Side-chain swaps in an antibody Fv against a helix-turn-helix protein

The target, a Burkholderiales helix-turn-helix protein or one domain of it: MDEQRKATLVKAVGRAIAARRAEAGLSQEAVAEALGISREAVSRMETGAAVPSVVRLAELAEIFECELEALIAEASNRKLDQAQRIAEMLDGLTLEKREILMGVIRQVVSGFSKD

The starting Fv, numbered sequentially along each chain: VH: QVQLTESGPGLVAPSQSLSITCTVSGFSLTSYRVHWVRQPPGKGLEWLVVIRYDGSTDYNSALKSRLSISKDNSKSQVFLKMNSLQTDDTAMYYCARRNAMDYWGQGTTLTVSS VL: DIELTQSPATLSVTPGDSVSLSCRASQSISAYLHWYQQKSHESPRLLIKYAKDSASGIPSRFSGSGSGTDFTLSINSVETEDFGMYFCQQSRSDPFTFGGGTKLEIK

Computed backbone of the complex, before any changes:
């Protein structure tokens, strides 16, 4: 896994941590106190400046009362959920029609990227 | 608009069984844990049991032999059963969401009397 | 089991007074301490979670402090609607336990 992919993953996990903390109505200070670490350490995990261990993620999931998967699902599953929906739309199309649709998607994505 | 509502039998004879239901709305039982807590008249609160989003459970060890908890995620219902009721099981029974119990039902009174 | 000891058992005050309610744990519970208000014939209402963080919709006159074994709920300028019972609860370890309560009553 290259460094850019690692950085993207860690930032996505950090955003999931921040989102679940906000949903729980907890300050970074409250989380830090519960874990016995500094508020700055919590902030670094949320911004992607620090990589949380699997154990740390489990502790956070308990505090937030969510599944451990929820802290990694946004990083890995949002695009996968959308891809699954696209795959379901493609079911029932012939291979020829699927190829045409993929070409259209490529052109639209290219166009958005130039903006 | 998160809501929990308990329903139960009200009056039960000693040695019988209690079955009470917590019906939830505004959230999914696949995402949040639910606790049962009771309060005898004029007394404090006693935690009974939790059922988590994945169906795992933990019981108050003092009552574990008499308690069972289950849920039906699709019906948004949590079920508490307590066997071998005695008069000191008379209490208000609450269900509540989360470990910091942010939403509580209005409670259902159980009276155990002969 | 982790015992929570609340003091005083009863606190008699005049509206406008500021008060502090104490909760002491028999062993460290870190910040896993929550405060509830219960008025007569009502369900408990969460005020403060994780020692210091206000629950949604709670007036700013309620605040929490402490960590480890000693915790305090503070009410600045008590209003008539604040009279009732106050309970602390720990979620550090099973079984979860509640304190015996502090009754806040009008002097």
């Amino acid at each position: 896994m290259d460094e850019q992919r690692k950085a993207t993953l860690v930032k996505a996990v950090g955003r999931a941590i921040a989102a679940r903390r906000a949903e729980a109505g907890l300050s970074q200070e409250a989380v830090a106190e519960a874990l016995g670490i500094s508020r700055e350490a919590v902030s670094r995990m949320e911004t992607g400046a620090a990589v949380p261990s699997v154990v740390r993620l489990a502790e956070l999931a308990e505090i937030f009362e969510c599944e451990l998967e929820a802290l990694i699902a946004e990083a890995s599953n949002r695009k996968l959920d959308q891809a699954q929906r696209i795959a379901e739309m493609l079911d029932g199309l012939t291979l020829e029609k699927r190829e045409i649709l993929m070409g259209v998607i490529r052109q639209v994505v290219s166009g958005f990227s130039k903006d | 608009q998160v809501q929990l509502t308990e329903s139960g039998p009200g009056l039960v004879a000693p040695s019988q069984s209690l079955s009470i239901t917590c019906t939830v709305s505004g959230f999914s039982l696949t995402s949040y844990r639910v606790h049962w807590v009771r309060q005898p008249p004029g007394k404090g609160l006693e935690w009974l049991v939790v059922i988590r989003y994945d169906g795992s459970t933990d019981y108050n060890s003092a009552l574990k032999s008499r308690l069972s908890i289950s849920k039906d995620n699709s019906k948004s219902q949590v079920f508490l059963k307590m066997n071998s009721l005695q008069t000191d099981d008379t209490a208000m029974y609450y269900c509540a969401r989360r470990n910091a119990m942010d939403y509580w039902g209005q409670g259902t009174t159980l009276t155990v009397s002969s | 089991d982790i015992e929570l000891t609340q003091s005083p058992a009863t606190l008699s005050v005049t509206p406008g007074d500021s008060v502090s309610l104490s909760c002491r744990a028999s062993q460290s519970i870190s910040a896993y301490l929550h405060w509830y208000q219960q008025k007569s014939h009502e369900s408990p209402r969460l005020l403060i979670k994780y020692a210091k963080d206000s629950a949604s919709g709670i007036p700013s006159r309620f605040s929490g402090s402490g960590s480890g074994t000693d915790f305090t709920l503070s009410i600045n300028s008590v209003e008539t609607e604040d009279f009732g019972m106050y309970f602390c609860q720990q979620s550090r370890s099973d079984p979860f336990t509640f304190g015996g309560g502090t009754k806040l009553e009008i002097k």

Nothing here was measured: the structures are models, and every effect on binding is a computed judgment of the modelled interface.

Trial 1 made the swap light p.Ser30Asn in CDR-L1, and the design was predicted to bind better. Serine had hydrogen-bonded to the backbone of target Glu33 and Ala34, near the end of a helix. Asparagine kept only the bond to Ala34 but also rested against that residue. Its larger amide plausibly gave a closer fit while remaining a hydrogen-bond donor. This design became the current lead.

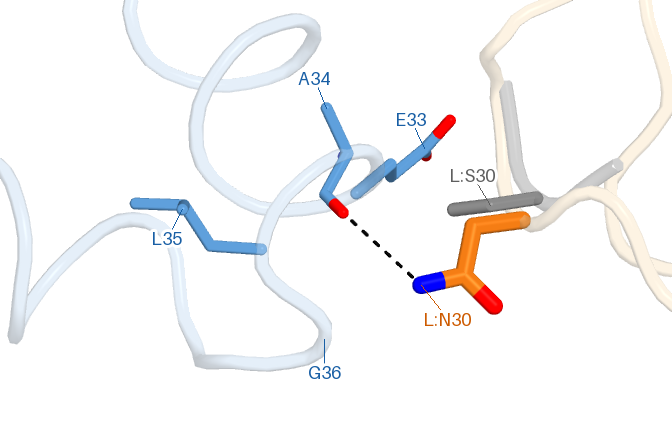
Light p.Ser30Asn beside target Glu33, Ala34, Leu35 and Gly36, with the old side chain gray, the new one orange and target residues blue. Here and below, any dashes link polar atoms that lie close in one sampled model; the discussion ignores those that don't recur across predictions.

In trial 2, the framework swap light p.Lys49His ranked better and was carried forward. Lysine had lain against target Gly25 and Leu26 and hydrogen-bonded to the backbone of Ala24. Histidine covered the same loop residues and bonded to the Gly25 backbone instead. A compact, less flexible ring may suit this uncharged patch, and the gain came even though light Tyr50 lost its hydrogen bond to the backbone of target Ile63.

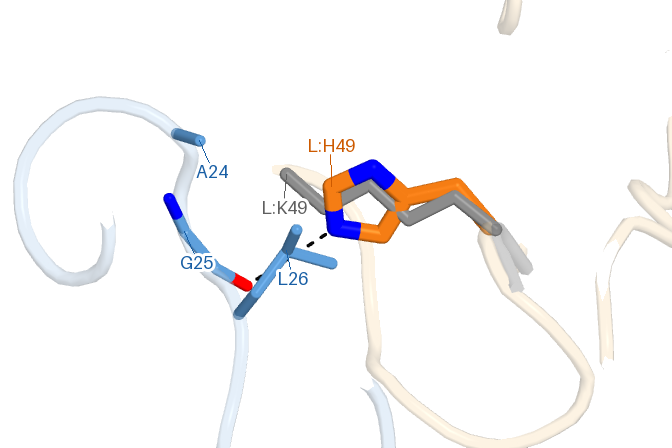
Light p.Lys49His with target Ala24, Gly25 and Leu26.

Heavy p.Arg98Tyr, in CDR-H3, ranked far worse in trial 3 and was dropped. Tyrosine still leaned on target Glu65 but could not replace arginine's salt bridge to it. Elsewhere, heavy Arg33 lost its salt bridge to target Glu62, and light His49 no longer lay against target Gly25. Weaker charge pairing looked like a possible cause, though one comparison could not establish that.

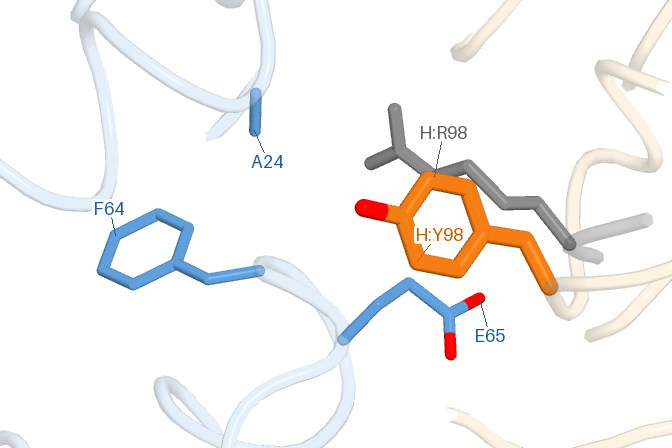
Heavy p.Arg98Tyr with target Ala24, Phe64 and Glu65.

Trial 4 tested heavy p.Tyr53His in CDR-H2, which ranked about level with the current lead. Both rings sat against target Glu67, and histidine added a hydrogen bond to it. An exposed glutamate already bonds well with water, so a new partner may bring little net gain. Tyrosine stayed.

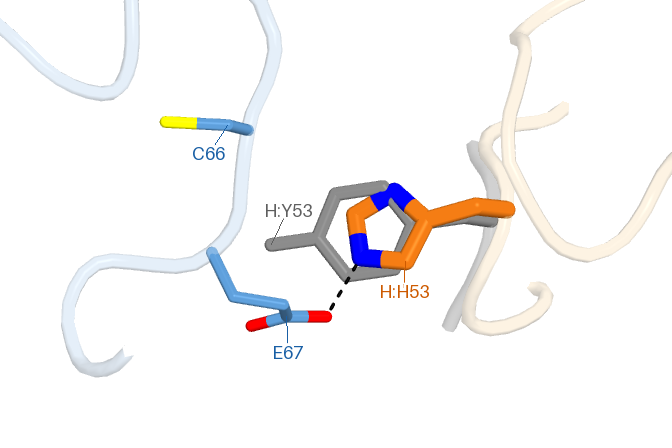
Heavy p.Tyr53His near target Cys66 and Glu67.

Trial 5 combined heavy p.Tyr32Ser/p.Arg98Tyr, and the pair was predicted to bind better, becoming the current lead. Position 32, in CDR-H1, had no consistent target contact with either side chain. Tyr98 again lay against target Glu65 without a salt bridge. Light Ala31 gained contact with target Ala34, while heavy Arg33 lost its bridge to Glu62, heavy Asn99 its close fit against Glu65, and light His49 its fit against Gly25.

These contacts did not explain the gain, but the comparison with trial 3 was informative, because the two variants differed only at heavy 32. Serine there turned a damaging swap into part of a favorable pair, perhaps by making room for the new ring. The salt bridge from position 98 was therefore dispensable in this setting. Ser32 was never tested with Arg98.

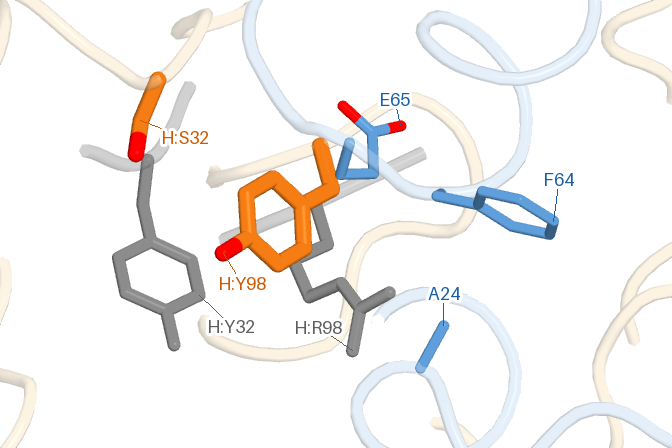
Heavy p.Tyr32Ser/p.Arg98Tyr with target Ala24, Phe64 and Glu65.

Trial 6 repeated heavy p.Tyr53His on this new background, and the ranking was essentially unchanged. Histidine once more kept the contact with target Glu67 and added a hydrogen bond. Either ring seemed adequate here, and the current lead retained tyrosine.

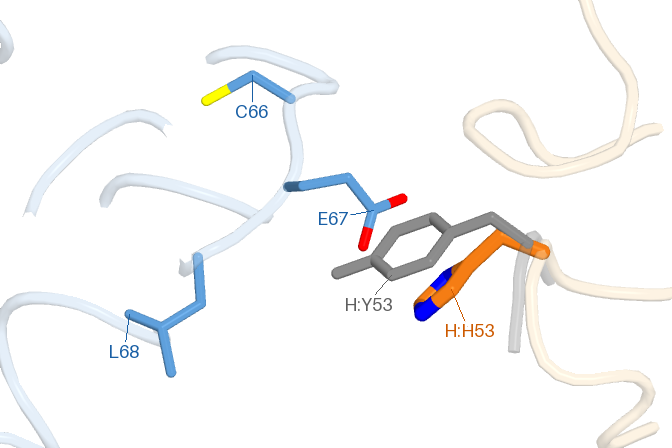
Heavy p.Tyr53His near target Cys66, Glu67 and Leu68.

In trial 7, heavy p.Tyr98Trp/light p.Asn30Ser was predicted to bind worse, and neither swap was kept. Tryptophan met target Glu65 much as tyrosine had. Serine touched target Ala34 but lacked asparagine's hydrogen bond to its backbone. Trial 1 had already favored asparagine, making the reversal a reasonable suspect, but a cost from the bulkier tryptophan could not be excluded.

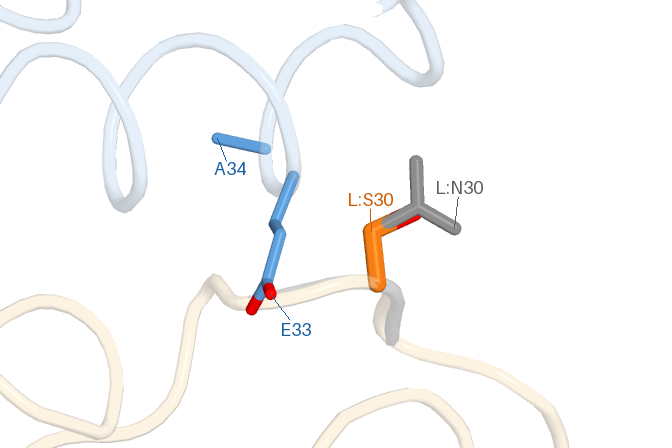
Light p.Asn30Ser by target Glu33 and Ala34, with the old binder superimposed on the new pose.

Trial 8 introduced heavy p.Arg33Lys in CDR-H1, with no appreciable change in predicted binding. Arginine had both pressed against target Glu65 and formed a salt bridge with it, whereas lysine kept just the bridge. This suggested that the positive charge mattered more than arginine's broad, flat tip. Arg33 remained in the current lead.

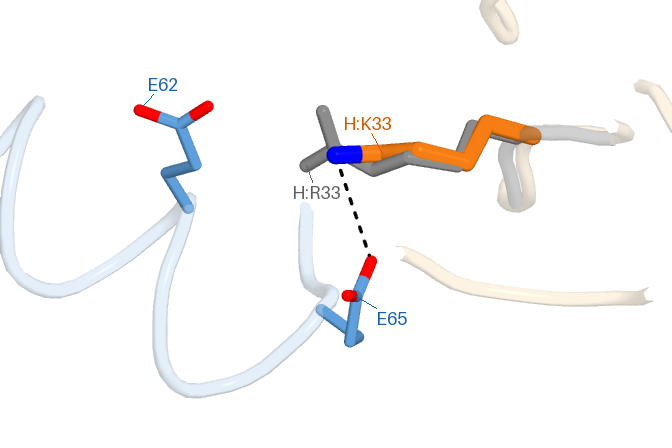
Heavy p.Arg33Lys with target Glu62 and Glu65.

With light p.Tyr50Leu in CDR-L2, trial 9 ranked far worse. Tyrosine had spanned target Leu26, Ala34 and Ile63, a nonpolar patch assembled from a loop and two helices. Leucine held on to Leu26 and met Ala30, but reached neither Ala34 nor Ile63. Hydrophobicity alone was apparently insufficient, and the ring's length and breadth probably mattered. The swap was discarded.

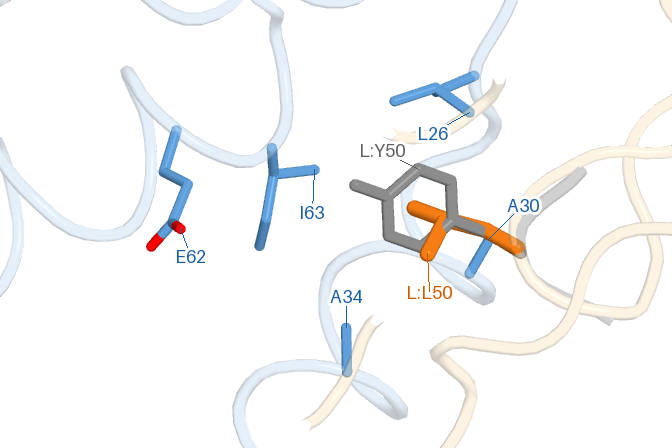
Light p.Tyr50Leu among target Leu26, Ala30, Ala34, Glu62 and Ile63.

Light p.Ser54Gly, also in CDR-L2, left the ranking about where it was in trial 10. Serine and glycine each only grazed target Gly25, so removing the side chain presumably took little from the interface. The current lead kept serine.

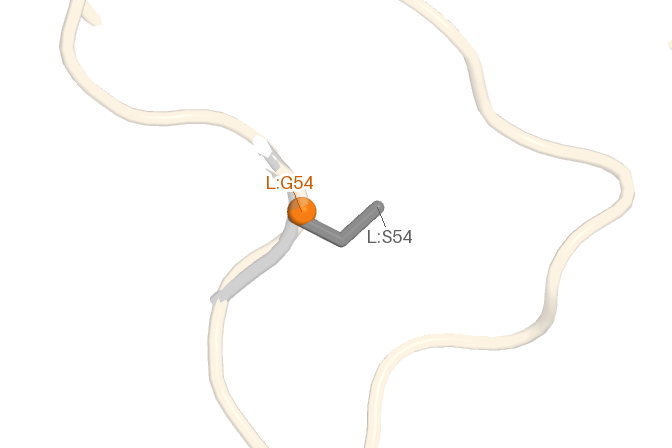
Light p.Ser54Gly, with no target residue near enough to be shown.

Trial 11 tried light p.Asn30Glu, which was predicted to bind far worse and was set aside. Asparagine's close fit and backbone hydrogen bond at target Ala34 gave way to glancing contact with Glu33 and Ala34. A charged glutamate cannot donate a hydrogen bond to a backbone carbonyl, and target Glu33 may also have repelled it. A new bond from light Tyr32 to the Ala34 backbone did not compensate.

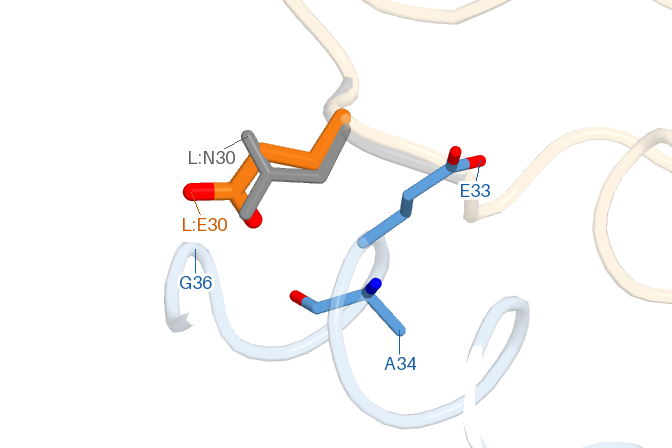
Light p.Asn30Glu by target Glu33, Ala34 and Gly36, with the old binder superimposed on the new pose.

In trial 12, heavy p.Asn99Ile in CDR-H3 ranked far below the current lead and was not adopted. Asn99 had hydrogen-bonded to target Glu65 through its own backbone. The variant could not be placed reliably on the target, so its contacts were unknown. Isoleucine has the same backbone groups, but its branched side chain may have disfavored the loop shape that presented them.

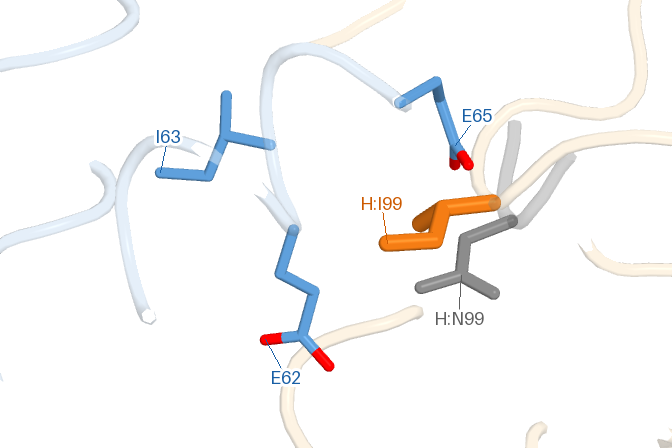
Heavy p.Asn99Ile, overlaid on the earlier design's pose, near target Glu62, Ile63 and Glu65.

Trial 13 paired heavy p.Ser31Met/p.Tyr98Ala, and predicted binding was much worse. In CDR-H1, Ser31 had sat snugly against target Glu67, while methionine merely brushed Glu65 and Glu67. Ala98 still contacted Glu65, though with far less side chain than tyrosine. Either a poor fit for methionine or the space left by the ring could have been responsible. Both swaps were dropped.

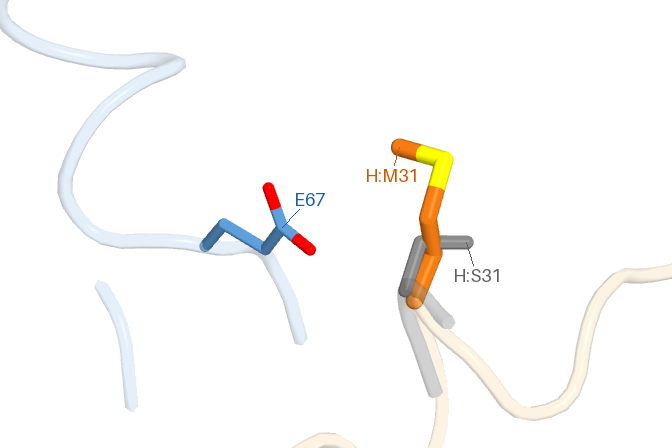
Heavy p.Ser31Met beside target Glu67.

Heavy p.Ala100Pro/light p.Ser54Arg ranked far worse in trial 14, leaving the current lead in place. Heavy Ala100, in CDR-H3, had been only marginally in contact with target Glu65, as had light Ser54 with Gly25, yet the variant had no trustworthy binding pose. Proline might have distorted the loop, or arginine might have crowded the edge of the interface. The trial could not separate these possibilities.

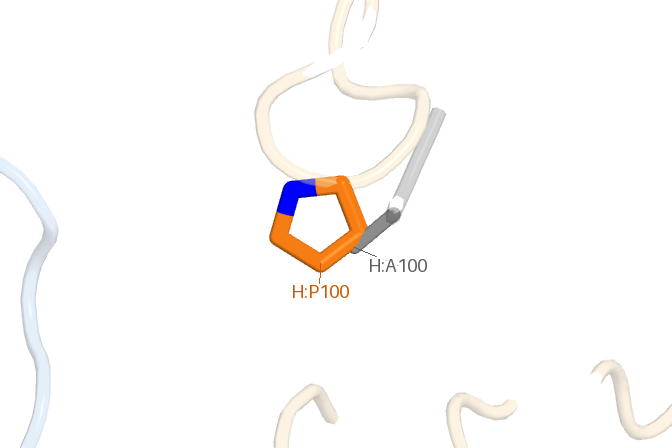
Heavy p.Ala100Pro, overlaid on the earlier design's pose, with no target residue within drawing range.

Trial 15 brought together heavy p.Arg33His/p.Tyr53Phe, which was predicted to bind much worse and was not retained. Arg33 had bridged to target Glu65 and Tyr53 had rested on Glu67, but the variant's placement was too uncertain to assign new contacts. Histidine is shorter than arginine or lysine and mostly uncharged, so it would be a poor salt-bridge partner. Phenylalanine, however, lacks the polar group that both tyrosine and histidine offered at 53, so either swap could have contributed.

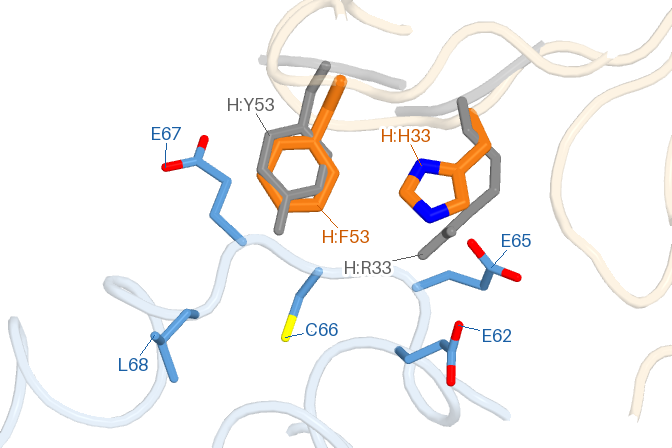
Heavy p.Arg33His/p.Tyr53Phe, overlaid on the earlier design's pose, with target Glu62, Glu65, Cys66, Glu67 and Leu68.

For trial 16 the swap was light p.Asp53Gln in CDR-L2, and it ranked worse. Aspartate had nestled against target Leu26 and Ser27, hydrogen-bonding to both the backbone and side chain of Ser27. Glutamine lay against Leu26 and Ala30 and kept only the backbone bond. Light His49 lost its bond to target Gly25, and light Ala31 its contact with Ala34. New hydrogen bonds from heavy Tyr53 to the target Leu68 backbone and from the heavy Ala100 backbone to Glu65 did not offset this. The short carboxylate seemed better matched to Ser27, and it stayed.

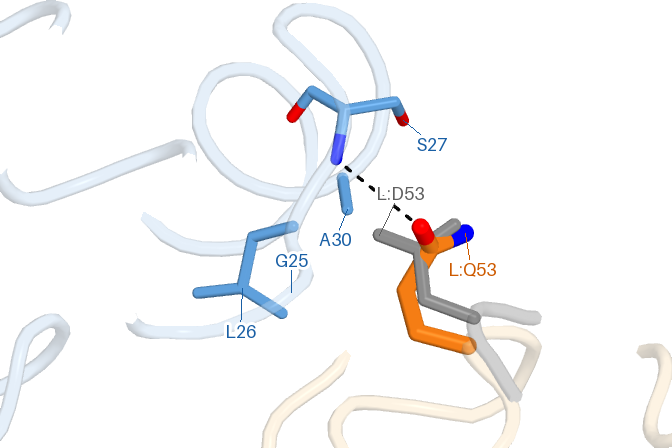
Light p.Asp53Gln with target Gly25, Leu26, Ser27 and Ala30.

Trial 17 made light p.Tyr50Arg, which ranked far worse and was not carried forward. Tyrosine had covered target Leu26, Ala34 and Ile63, and with arginine no dependable arrangement of the complex emerged. A flexible, charged side chain probably suited that nonpolar patch poorly, despite the glutamates nearby. Together with the leucine result, this pointed to a need for the aromatic ring.

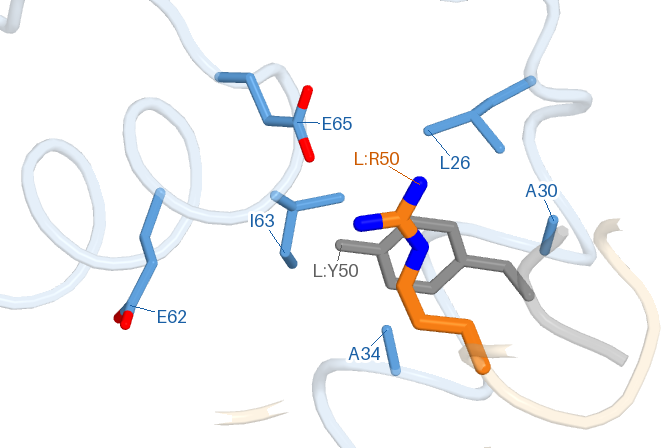
Light p.Tyr50Arg among target Leu26, Ala30, Ala34, Glu62, Ile63 and Glu65.

The best design overall was the one from trial 5, carrying heavy p.Tyr32Ser/p.Arg98Tyr and light p.Ser30Asn/p.Lys49His. It was predicted to bind far better than the starting Fv, and its interface was modelled with confidence.

Its sequence: VH: QVQLTESGPGLVAPSQSLSITCTVSGFSLTSSRVHWVRQPPGKGLEWLVVIRYDGSTDYNSALKSRLSISKDNSKSQVFLKMNSLQTDDTAMYYCARYNAMDYWGQGTTLTVSS VL: DIELTQSPATLSVTPGDSVSLSCRASQSINAYLHWYQQKSHESPRLLIHYAKDSASGIPSRFSGSGSGTDFTLSINSVETEDFGMYFCQQSRSDPFTFGGGTKLEIK

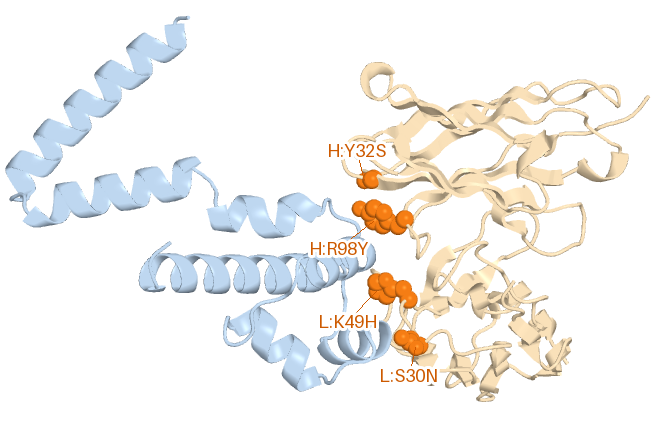
The whole final complex, with the target pale blue, the binder pale orange and side chains that differ from the start as orange spheres.

On the light chain, the predictions favored a broad aromatic side chain, Tyr50, over target Leu26, Ala34 and Ile63, with Ala31 and Tyr32 covering adjoining surface. Around that patch they favored compact polar residues: Asn30 bonding to the target Ala34 backbone, His49 to the Gly25 backbone, and Asp53 to Ser27. Leucine or arginine at light 50, glutamate at 30 and glutamine at 53 were the substitutions to avoid.

On the heavy chain, the predicted interface centered on target Glu65. It favored a long, positive side chain at 33, either arginine or lysine, along with Asn99 for its backbone bond and Tyr98 when accompanied by Ser32. Ser31 and either tyrosine or histidine at 53 served against target Glu67. Isoleucine at 99 was disfavored, as was tyrosine at 98 with Tyr32 still present. Heavy Met31, His33, Phe53, Ala98, Trp98 and Pro100, and light Arg54, appeared only in unfavorable pairs, so they warranted caution without being individually ruled out.